Client: The target is the S1 motif domain of small ribosomal subunit protein bS1A from Synechocystis sp.: DATVRSNVFATNRGGALVRIEGLRGFIPGSHISAREAKEDLVGEDLPLKFLEVDEERNRLVLSHR

The starting antibody Fv, with chains H: and L: each numbered sequentially, is: VH: QVQLVQSGAEVKKPGASVKVSCKGSGYDFSDHEIHWVRQAPGQRLEWIGEINPSDRKTRYNQKFKGRVTLTVDISASTAYMELSSLRSEDTAVYYCARPSLFGWYNDIWGQGTLVTVSS VL: DVVMTQSPLSLPVTPGEPASISCRSSQSVVEDFGFGSLNWYLQKPGQSPQLLIYGDSYRYSGVPDRFSGSGSGTDFTLKISRVEAEDVGVYYCMQGDETSLTFGQGTKVEIK

This is the structural model for those sequences.
Amino acid sequence: DATVRSNVFATNRGGALVRIEGLRGFIPGSHISAREAKEDLVGEDLPLKFLEVDEERNRLVLSHR
Amino acid sequence: QVQLVQSGAEVKKPGASVKVSCKGSGYDFSDHEIHWVRQAPGQRLEWIGEINPSDRKTRYNQKFKGRVTLTVDISASTAYMELSSLRSEDTAVYYCARPSLFGWYNDIWGQGTLVTVSS
Amino acid sequence: DVVMTQSPLSLPVTPGEPASISCRSSQSVVEDFGFGSLNWYLQKPGQSPQLLIYGDSYRYSGVPDRFSGSGSGTDFTLKISRVEAEDVGVYYCMQGDETSLTFGQGTKVEIK
């Protein structure tokens, strides 16, 4: 239930990329709220919820829903 | 356990349409895209398109644009692929697949649906 | 469109011996900020494809450690350190870009 804010710095085929506390974070396209194109999110500061943590690969999966 | 279960084999005549279903279970259906991939006899796997169940946005391989329609029924946890104006070259096994949350690599596949187009 | 080219297309192997499959892309397969874009699948006879390697080199859950992926840019390799009878089938590389997903032709591995 914790919410964090982070800036989208890039997108790829599957979604949007952020950084949180030095870790790489990924927002899957299925978890991008509203009808915004993911490319329009670059530079936007978004409220995000944690979905999963991949400690082995130092990656986070987040939701903007 | 996470599963994708597809509808049964179909035999169609040229010019007809086919609609293949793909029911997901064991996960929140809106959390993952559904991709459709086909394999004609002796041929490589060929991506048809994808649908995001949460907003119903689709992306199609240009080869199939105009003939394929992807839809979902969230309440039934089911995705559908409809292919129209069938030709003999469309004879193939059609798969649905679910990509990982970490990317677009498909980690769960349906069992496949054979569609045969013959006169 | 990106073209993925595998070699060899047919690979008869003796059980217990190593095997190596090459995949070459027509365009650089760029690392996606640590999320990878080159994947390997095995399709055993009569079955759906199953994921072996994602993100160029990461083994998917449950995949034996005799399978390893390596490479970058345009050249990628899947290795099986010691082939077992259950490893027969067709191996595909796959990459995705912003517009499409593209599979290689497949490499049929069979016991000789």
């Amino acid at each position: 239930d914790a919410t964090v804010r982070s800036n989208v710095f890039a997108t790829n085929r599957g979604g949007a990329l952020v950084r949180i506390e030095g870790l790489r974070g990924f927002i899957p396209g299925s978890h991008i709220s509203a009808r915004e194109a993911k490319e329009d999110l670059v530079g936007e500061d978004l409220p995000l919820k944690f979905l999963e943590v991949d400690e082995e690969r130092n990656r986070l999966v987040l939701s903007h829903r | 356990q996470v599963q994708l279960v597809q509808s049964g084999a179909e035999v169609k005549k040229p010019g007809a349409s086919v609609k293949v279903s793909c029911k997901g279970s064991g996960y929140d259906f809106s959390d993952h895209e559904i991709h459709w991939v086909r394999q004609a006899p002796g041929q490589r796997l060929e991506w048809i398109g994808e649908i995001n169940p949460s907003d119903r946005k689709t992306r199609y391989n240009q080869k199939f644009k105009g003939r394929v329609t992807l839809t979902v029924d969230i309440s039934a946890s089911t995705a559908y692929m409809e292919l129209s104006s069938l030709r003999s070259e469309d004879t193939a096994v059609y798969y649905c697949a679910r990509p990982s949350l970490f990317g677009w690599y498909n980690d769960i596949w349906g069992q496949g649906t054979l569609v045969t187009v013959s006169s | 469109d990106v073209v993925m080219t595998q070699s060899p297309l047919s690979l008869p192997v003796t059980p217990g011996e190593p095997a190596s499959i090459s995949c070459r892309s027509s365009q650089s397969v760029v690392e996606d900020f640590g999320f990878g874009s080159l994947n390997w699948y095995l399709q055993k006879p009569g079955q759906s494809p199953q994921l072996l390697i994602y993100g160029d080199s990461y083994r998917y859950s449950g995949v034996p450690d005799r399978f390893s992926g390596s490479g970058s840019g345009t050249d990628f390799t899947l290795k099986i350190s010691r082939v077992e009878a259950e490893d027969v089938g067709v191996y595909y590389c796959m990459q995705g870009d912003e517009t499409s997903l593209t599979f290689g032709q497949g490499t049929k591995v069979e016991i000789k």

Consultant: All structures and binding changes here are computed predictions of each variant's interface, not measurements.

Client: Should I prioritize H:p.Ser30His with H:p.Asp31Gln when choosing which binders to make?

Consultant: No, deprioritize it; predicted binding falls. In the baseline, H:Ser30 makes a backbone hydrogen bond to target Arg65, while H:Asp31 forms a salt bridge with that arginine and hydrogen bonds with target Ser30 and His31. The candidate cannot be placed reliably, so the loss of the negative charge is only a plausible cause.

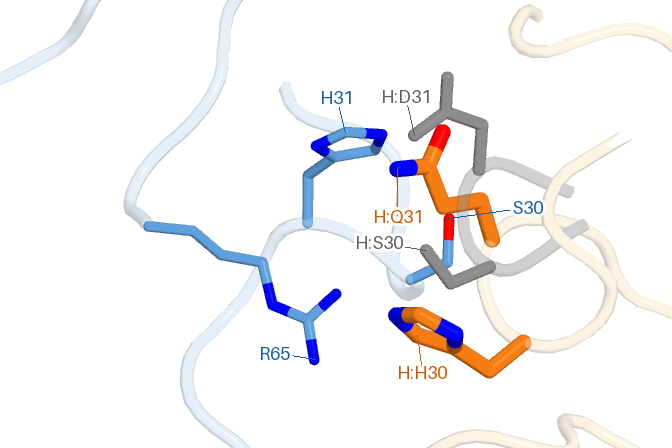
H:p.Ser30His and H:p.Asp31Gln beside target Ser30, His31 and Arg65, with old side chains gray, new ones orange and target residues blue. In every panel, a dashed line is a polar contact in that particular model; the description keeps to bonds found in a majority of the models.

Client: I'm tempted to drop H:p.Asp31Ser with H:p.Ser54Arg. Would I miss a better binder?

Consultant: No, drop it; modelled binding declines. Serine cannot keep the salt bridge to target Arg65, and H:Ser54, which hydrogen-bonds to the backbone of target Ser30, becomes long and positive. Both may suit this arginine's surroundings poorly, though the new pose is uncertain.

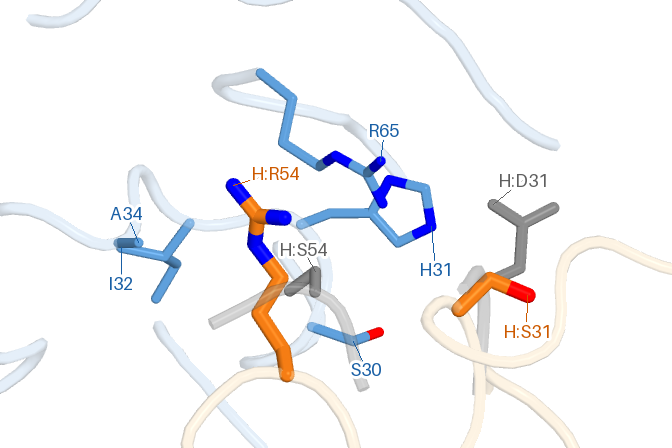
H:p.Asp31Ser and H:p.Ser54Arg near target Ser30, His31 and Arg65.

Client: With H:p.Glu33Tyr and H:p.Trp104Phe, is binding tightened or loosened?

Consultant: Tightened, by the look of the prediction, so this becomes the baseline. H:Glu33 has no stable partner, whereas tyrosine lies against target Gly29 and Ser30, small residues that can let a ring approach the backbone. H:Phe104 keeps only target Gly14 from the tryptophan's contacts with Asn12, Arg13 and Gly14. Either substitution could contribute.

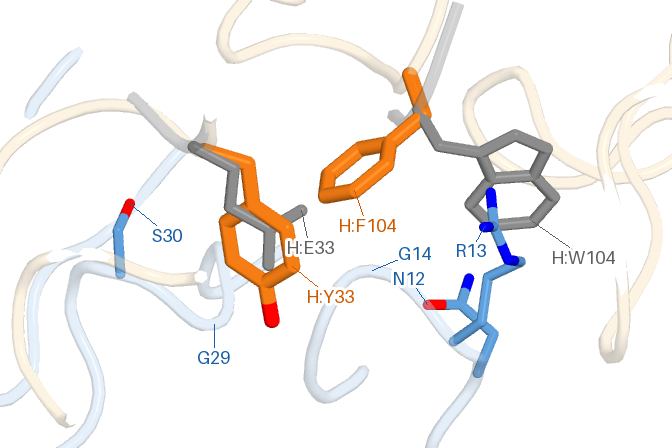
H:p.Glu33Tyr and H:p.Trp104Phe with target Asn12, Arg13, Gly14, Gly29 and Ser30.

Client: Is H:p.Asp31Gln with H:p.Tyr33Leu expected to increase affinity?

Consultant: No; a large decrease is expected. CDR-H1 gives up both its charge pairing with target Arg65 and its ring against target Gly29 and Ser30. That may unseat the loop, but no dependable arrangement emerges to confirm it.

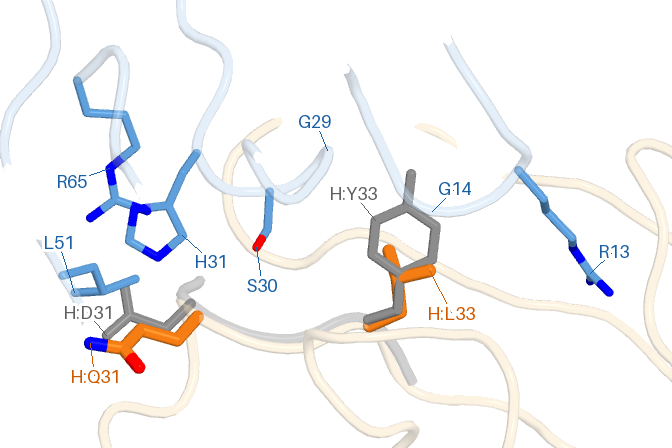
H:p.Asp31Gln and H:p.Tyr33Leu near target Gly29, Ser30, His31 and Arg65.

Client: What do H:p.Tyr33Ser and L:p.Asp32His do to affinity?

Consultant: They lower predicted affinity sharply, leaving the pose unresolved. Serine is probably too small to cover target Gly29 and Ser30 as tyrosine does. L:Asp32 only grazes target Asn12, Leu17 and Arg24, though its charge may matter too.

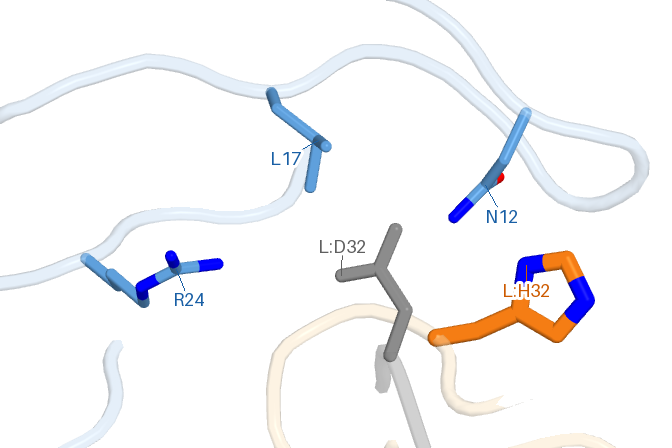
L:p.Asp32His beside target Asn12, Leu17 and Arg24.

Client: Should I prioritize H:p.Phe104Trp with L:p.Asp97Asn?

Consultant: No particular reason; predicted binding is about the same, and the baseline stays. Either ring at H:104 rests on target Gly14. L:Asn97 keeps the backbone hydrogen bond to target Arg13, a contact that should not require an acidic side chain.

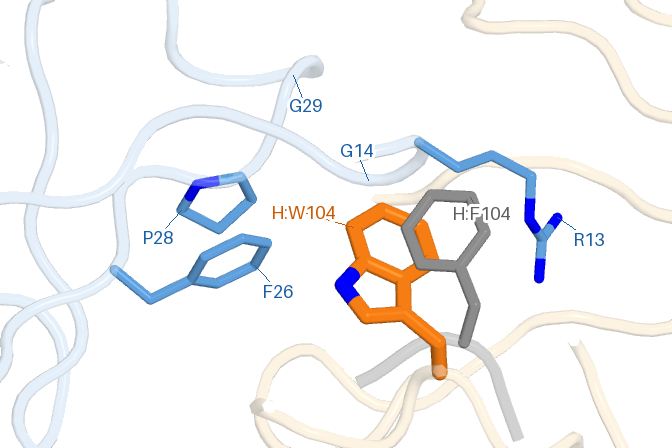
H:p.Phe104Trp with target Arg13, Gly14 and Phe26.

Client: Would dropping H:p.His32Leu with L:p.Glu98Trp mean missing a better binder?

Consultant: No, drop it; computed binding declines steeply. H:His32 only brushes target Ser30, but L:Glu98 sits against target Asn12 and Arg13 and hydrogen-bonds to the latter's backbone. A bulky indole may disrupt that fit, although the candidate has no trustworthy placement.

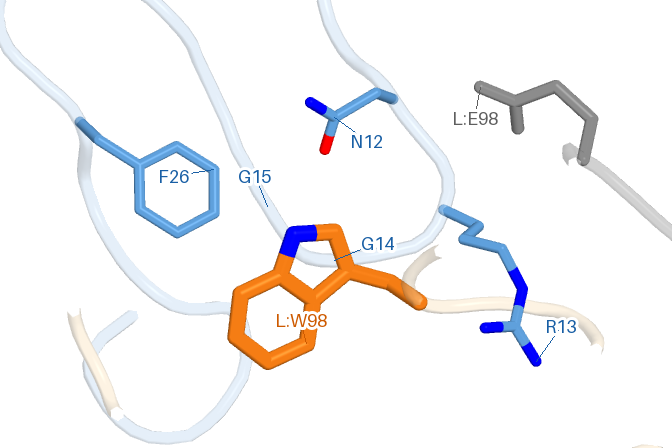
L:p.Glu98Trp, laid onto the baseline's pose, near target Asn12, Arg13 and Gly14.

Client: Do H:p.Ser54Tyr and H:p.Phe102Tyr tighten or loosen binding?

Consultant: They tighten it in the prediction, and both join the baseline. H:Tyr54 trades serine's hydrogen bond for broader packing across target Ser30, Ser33, Ala34 and Arg65. H:Tyr102 leaves target Glu52, Val53 and Asp54, reaches Phe26, stays on Val61 and Arg59, and adds a hydrogen bond to that arginine. The wider coverage, the new bond or both may help.

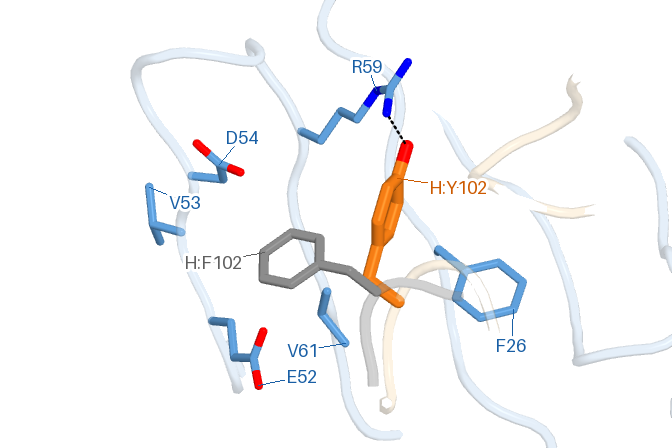
H:p.Phe102Tyr among target Phe26, Asp54, Arg59 and Val61.

Client: Should H:p.His32Tyr with L:p.Phe35Tyr increase affinity?

Consultant: No; no real change is expected, so neither is kept. H:Tyr32 skims target Ser30 just as histidine does. L:Tyr35 stays on target Asn12 and exchanges Gly14 and Phe26 for Arg13, apparently an even trade.

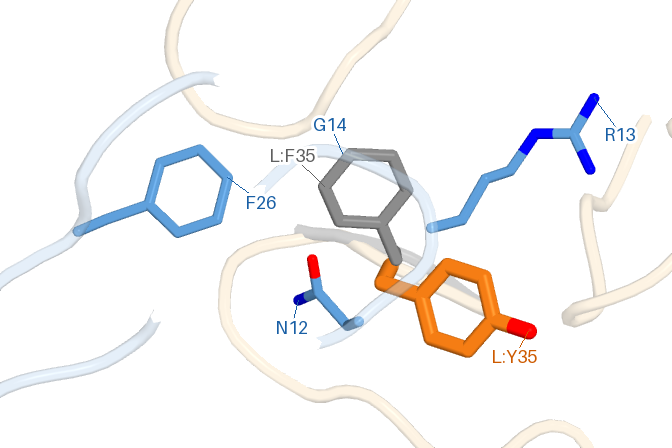
L:p.Phe35Tyr with target Asn12, Arg13, Gly14 and Phe26.

Client: How do H:p.Phe104Leu and L:p.Ser100Ala affect affinity?

Consultant: They lower it, as modelled. H:Leu104 meets target Arg13 more closely than phenylalanine does, but L:Ala100 loses the backbone hydrogen bond to it. H:Tyr54 also leaves target Ser30, Ser33 and Ala34. Alanine has the same backbone as serine, so the cost may come from repositioned loops.

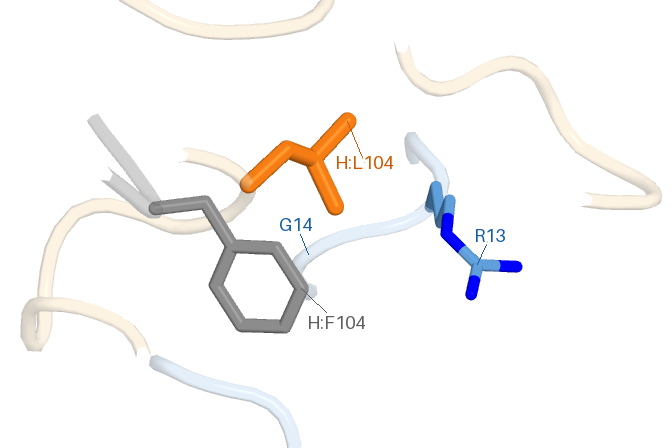
H:p.Phe104Leu beside target Arg13 and Gly14.

Client: Does L:p.Asp32Asn with L:p.Tyr58Trp deserve priority?

Consultant: No; predicted binding falls a long way. L:Asn32 still touches target Asn12 but lacks aspartate's backbone hydrogen bond, and H:Tyr54 slips off target Ser30 and Ala34. Either ring at L:58 leans on target Arg57. These shifts hardly explain so large a drop; removing an acid near target Arg24 may contribute.

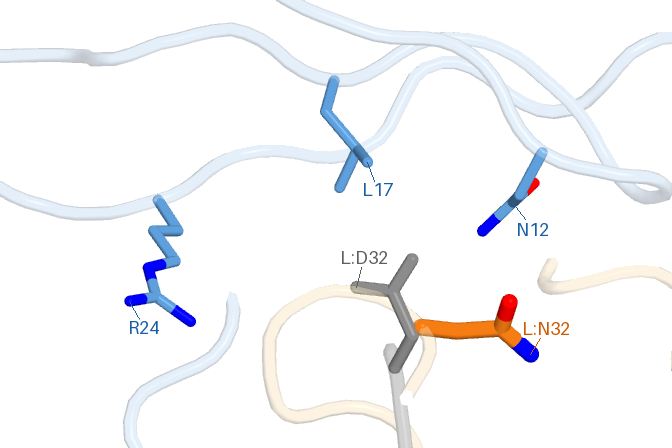
L:p.Asp32Asn near target Asn12, Leu17 and Arg24.

Client: If I drop L:p.Phe35Tyr with L:p.Tyr58Asp, do I miss a better binder?

Consultant: No; modelled binding declines greatly. L:Asp58 finds no lasting contact, despite a charge that might attract target Arg57. The pose shifts, L:Tyr35 moves to target Arg59, and heavy-chain hydrogen bonds to target Gly29 and Arg65 disappear. Since L:Tyr35 is tolerated in another candidate, losing the ring against target Arg57 is the likelier cause.

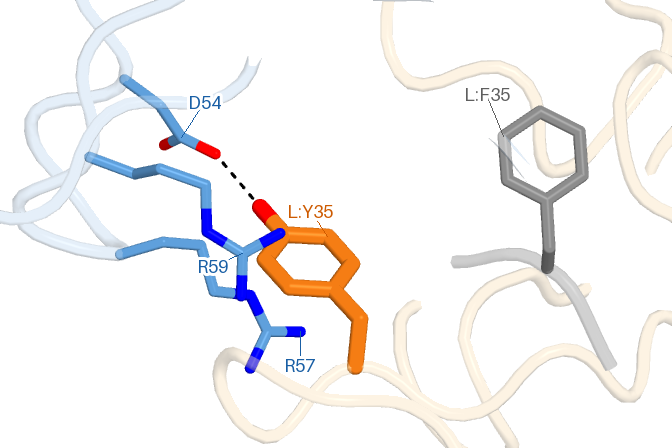
L:p.Phe35Tyr, with the old binder laid onto the new pose, near target Asp54, Arg57 and Arg59.

Client: With H:p.Glu50Asp and H:p.Asp55Met, is binding tighter or looser?

Consultant: Looser, going by the prediction. H:Asp50 keeps the salt bridge to target Arg13, and H:Met55 touches target Ser33 instead of Ala34. Meanwhile H:Asn52 and H:Tyr54 lose their packing against target Ser30, suggesting that the shorter acid or the longer methionine disturbs CDR-H2.

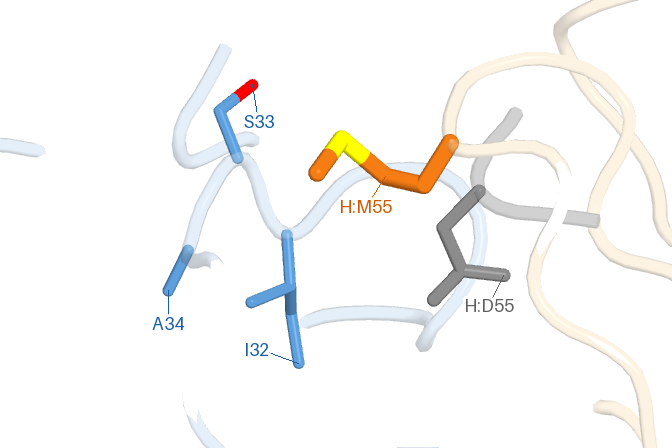
H:p.Asp55Met beside target Ile32, Ser33 and Ala34.

Client: Is H:p.Tyr54Gln with L:p.Leu101Asn expected to increase affinity?

Consultant: Yes, a large increase is expected, making this the baseline. H:Gln54 gives up target Ser33 and Ala34 but stays against Ser30 and Arg65, now hydrogen-bonding to the latter. L:Asn101 replaces leucine's packing against target Arg13 with a hydrogen bond. Amides are good acceptors for arginine, which may outweigh the lost bond between L:Tyr54 and target Arg57.

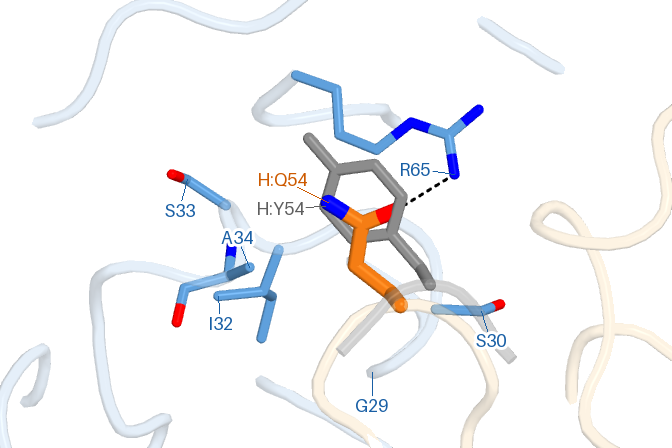
H:p.Tyr54Gln with target Ser30, Ser33, Ala34 and Arg65.

Client: What do H:p.Tyr102Phe and L:p.Asn101Leu do to affinity?

Consultant: They lower computed affinity substantially. H:Phe102 moves from target Phe26 toward Glu52, Val53 and Asp54, and L:Leu101 touches target Arg13 without the hydrogen bond. L:Asp32 also loses the baseline's salt bridge to target Arg24. The polar side chains seem valuable, though their shares cannot be separated.

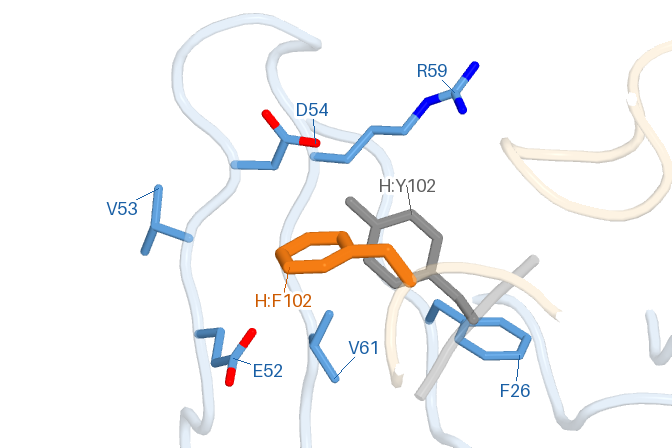
H:p.Tyr102Phe among target Phe26, Glu52, Val53, Asp54 and Val61.

Client: Should I prioritize L:p.Phe33Tyr with L:p.Glu98Gln?

Consultant: No; predicted binding falls. L:Tyr33 stays on target Leu17, Arg24, Gly25 and Phe26 and gains a hydrogen bond to the Leu60 backbone. However, it leaves target Arg59, which also loses its salt bridge with L:Glu31. L:Gln98 keeps its hydrogen bond to target Arg13 but no longer packs against it. The losses seem to outweigh the gains.

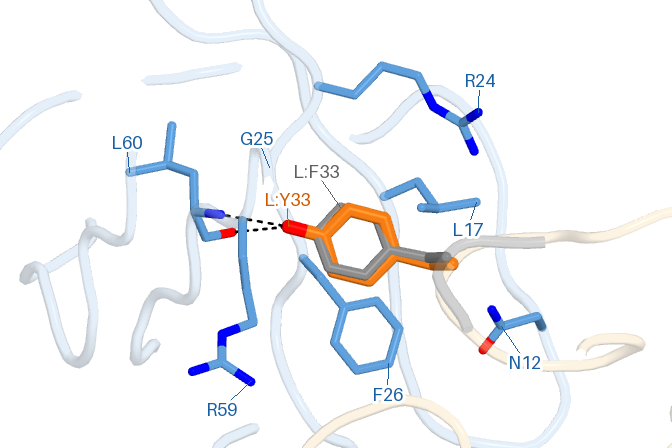
L:p.Phe33Tyr with target Leu17, Phe26, Arg59 and Leu60.

Client: I'm tempted to drop H:p.Asp28Glu with H:p.Gln54Ile. Would I miss a better binder?

Consultant: No, it is predicted to bind about the same, and the baseline stands. H:Glu28 loses only a faint touch on target Arg65. H:Ile54 lacks glutamine's hydrogen bond but covers target Ser30, Ala34 and Arg65, so that bond looks dispensable.

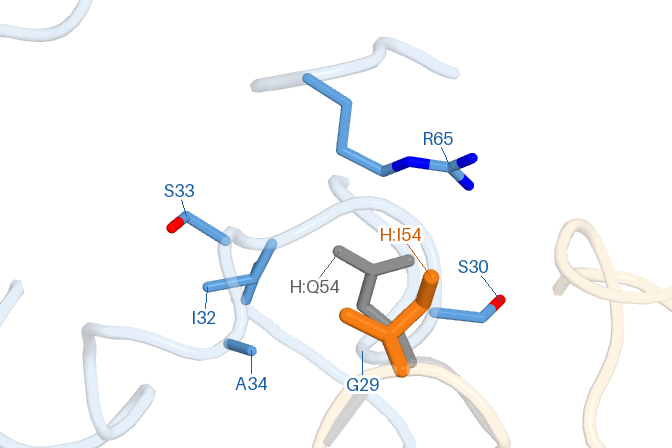
H:p.Gln54Ile beside target Ser30, Ala34 and Arg65.

Client: Which design is best overall?

Consultant: The one carrying H:p.Glu33Tyr, H:p.Ser54Gln, H:p.Phe102Tyr, H:p.Trp104Phe and L:p.Leu101Asn. Its interface is confidently modelled, and its predicted binding is far better than the starting design's: VH: QVQLVQSGAEVKKPGASVKVSCKGSGYDFSDHYIHWVRQAPGQRLEWIGEINPQDRKTRYNQKFKGRVTLTVDISASTAYMELSSLRSEDTAVYYCARPSLYGFYNDIWGQGTLVTVSS VL: DVVMTQSPLSLPVTPGEPASISCRSSQSVVEDFGFGSLNWYLQKPGQSPQLLIYGDSYRYSGVPDRFSGSGSGTDFTLKISRVEAEDVGVYYCMQGDETSNTFGQGTKVEIK

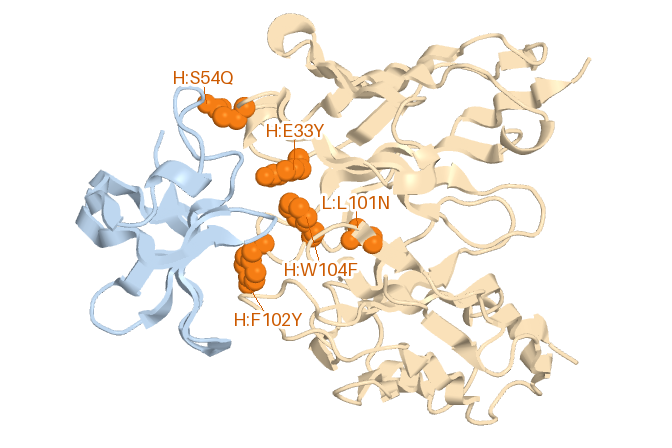
The whole final complex, with the target pale blue, the binder pale orange and side chains that differ from the start as orange spheres.

Client: So what does this target want from a binder?

Consultant: The predictions favor acids and hydrogen-bond acceptors around its arginines. Target Arg13 takes H:Glu50, L:Asn101 and the CDR-L3 backbone, with L:Glu98 alongside. Target Arg65 pairs with H:Asp31, Arg24 with L:Asp32 and Arg59 with L:Glu31.

They also favor aromatic packing: H:Tyr33 on target Gly29 and Ser30, H:Tyr102 and L:Phe33 around target Phe26, and L:Tyr58 on target Arg57. There is latitude at H:54 for glutamine or isoleucine, and apparently at H:104 for phenylalanine or tryptophan.

They disfavor neutralizing H:Asp31, L:Asp32 or L:Glu98, and removing the rings at H:33, H:104 or L:58. Because the substitutions come in pairs, each preference at a single position remains an inference.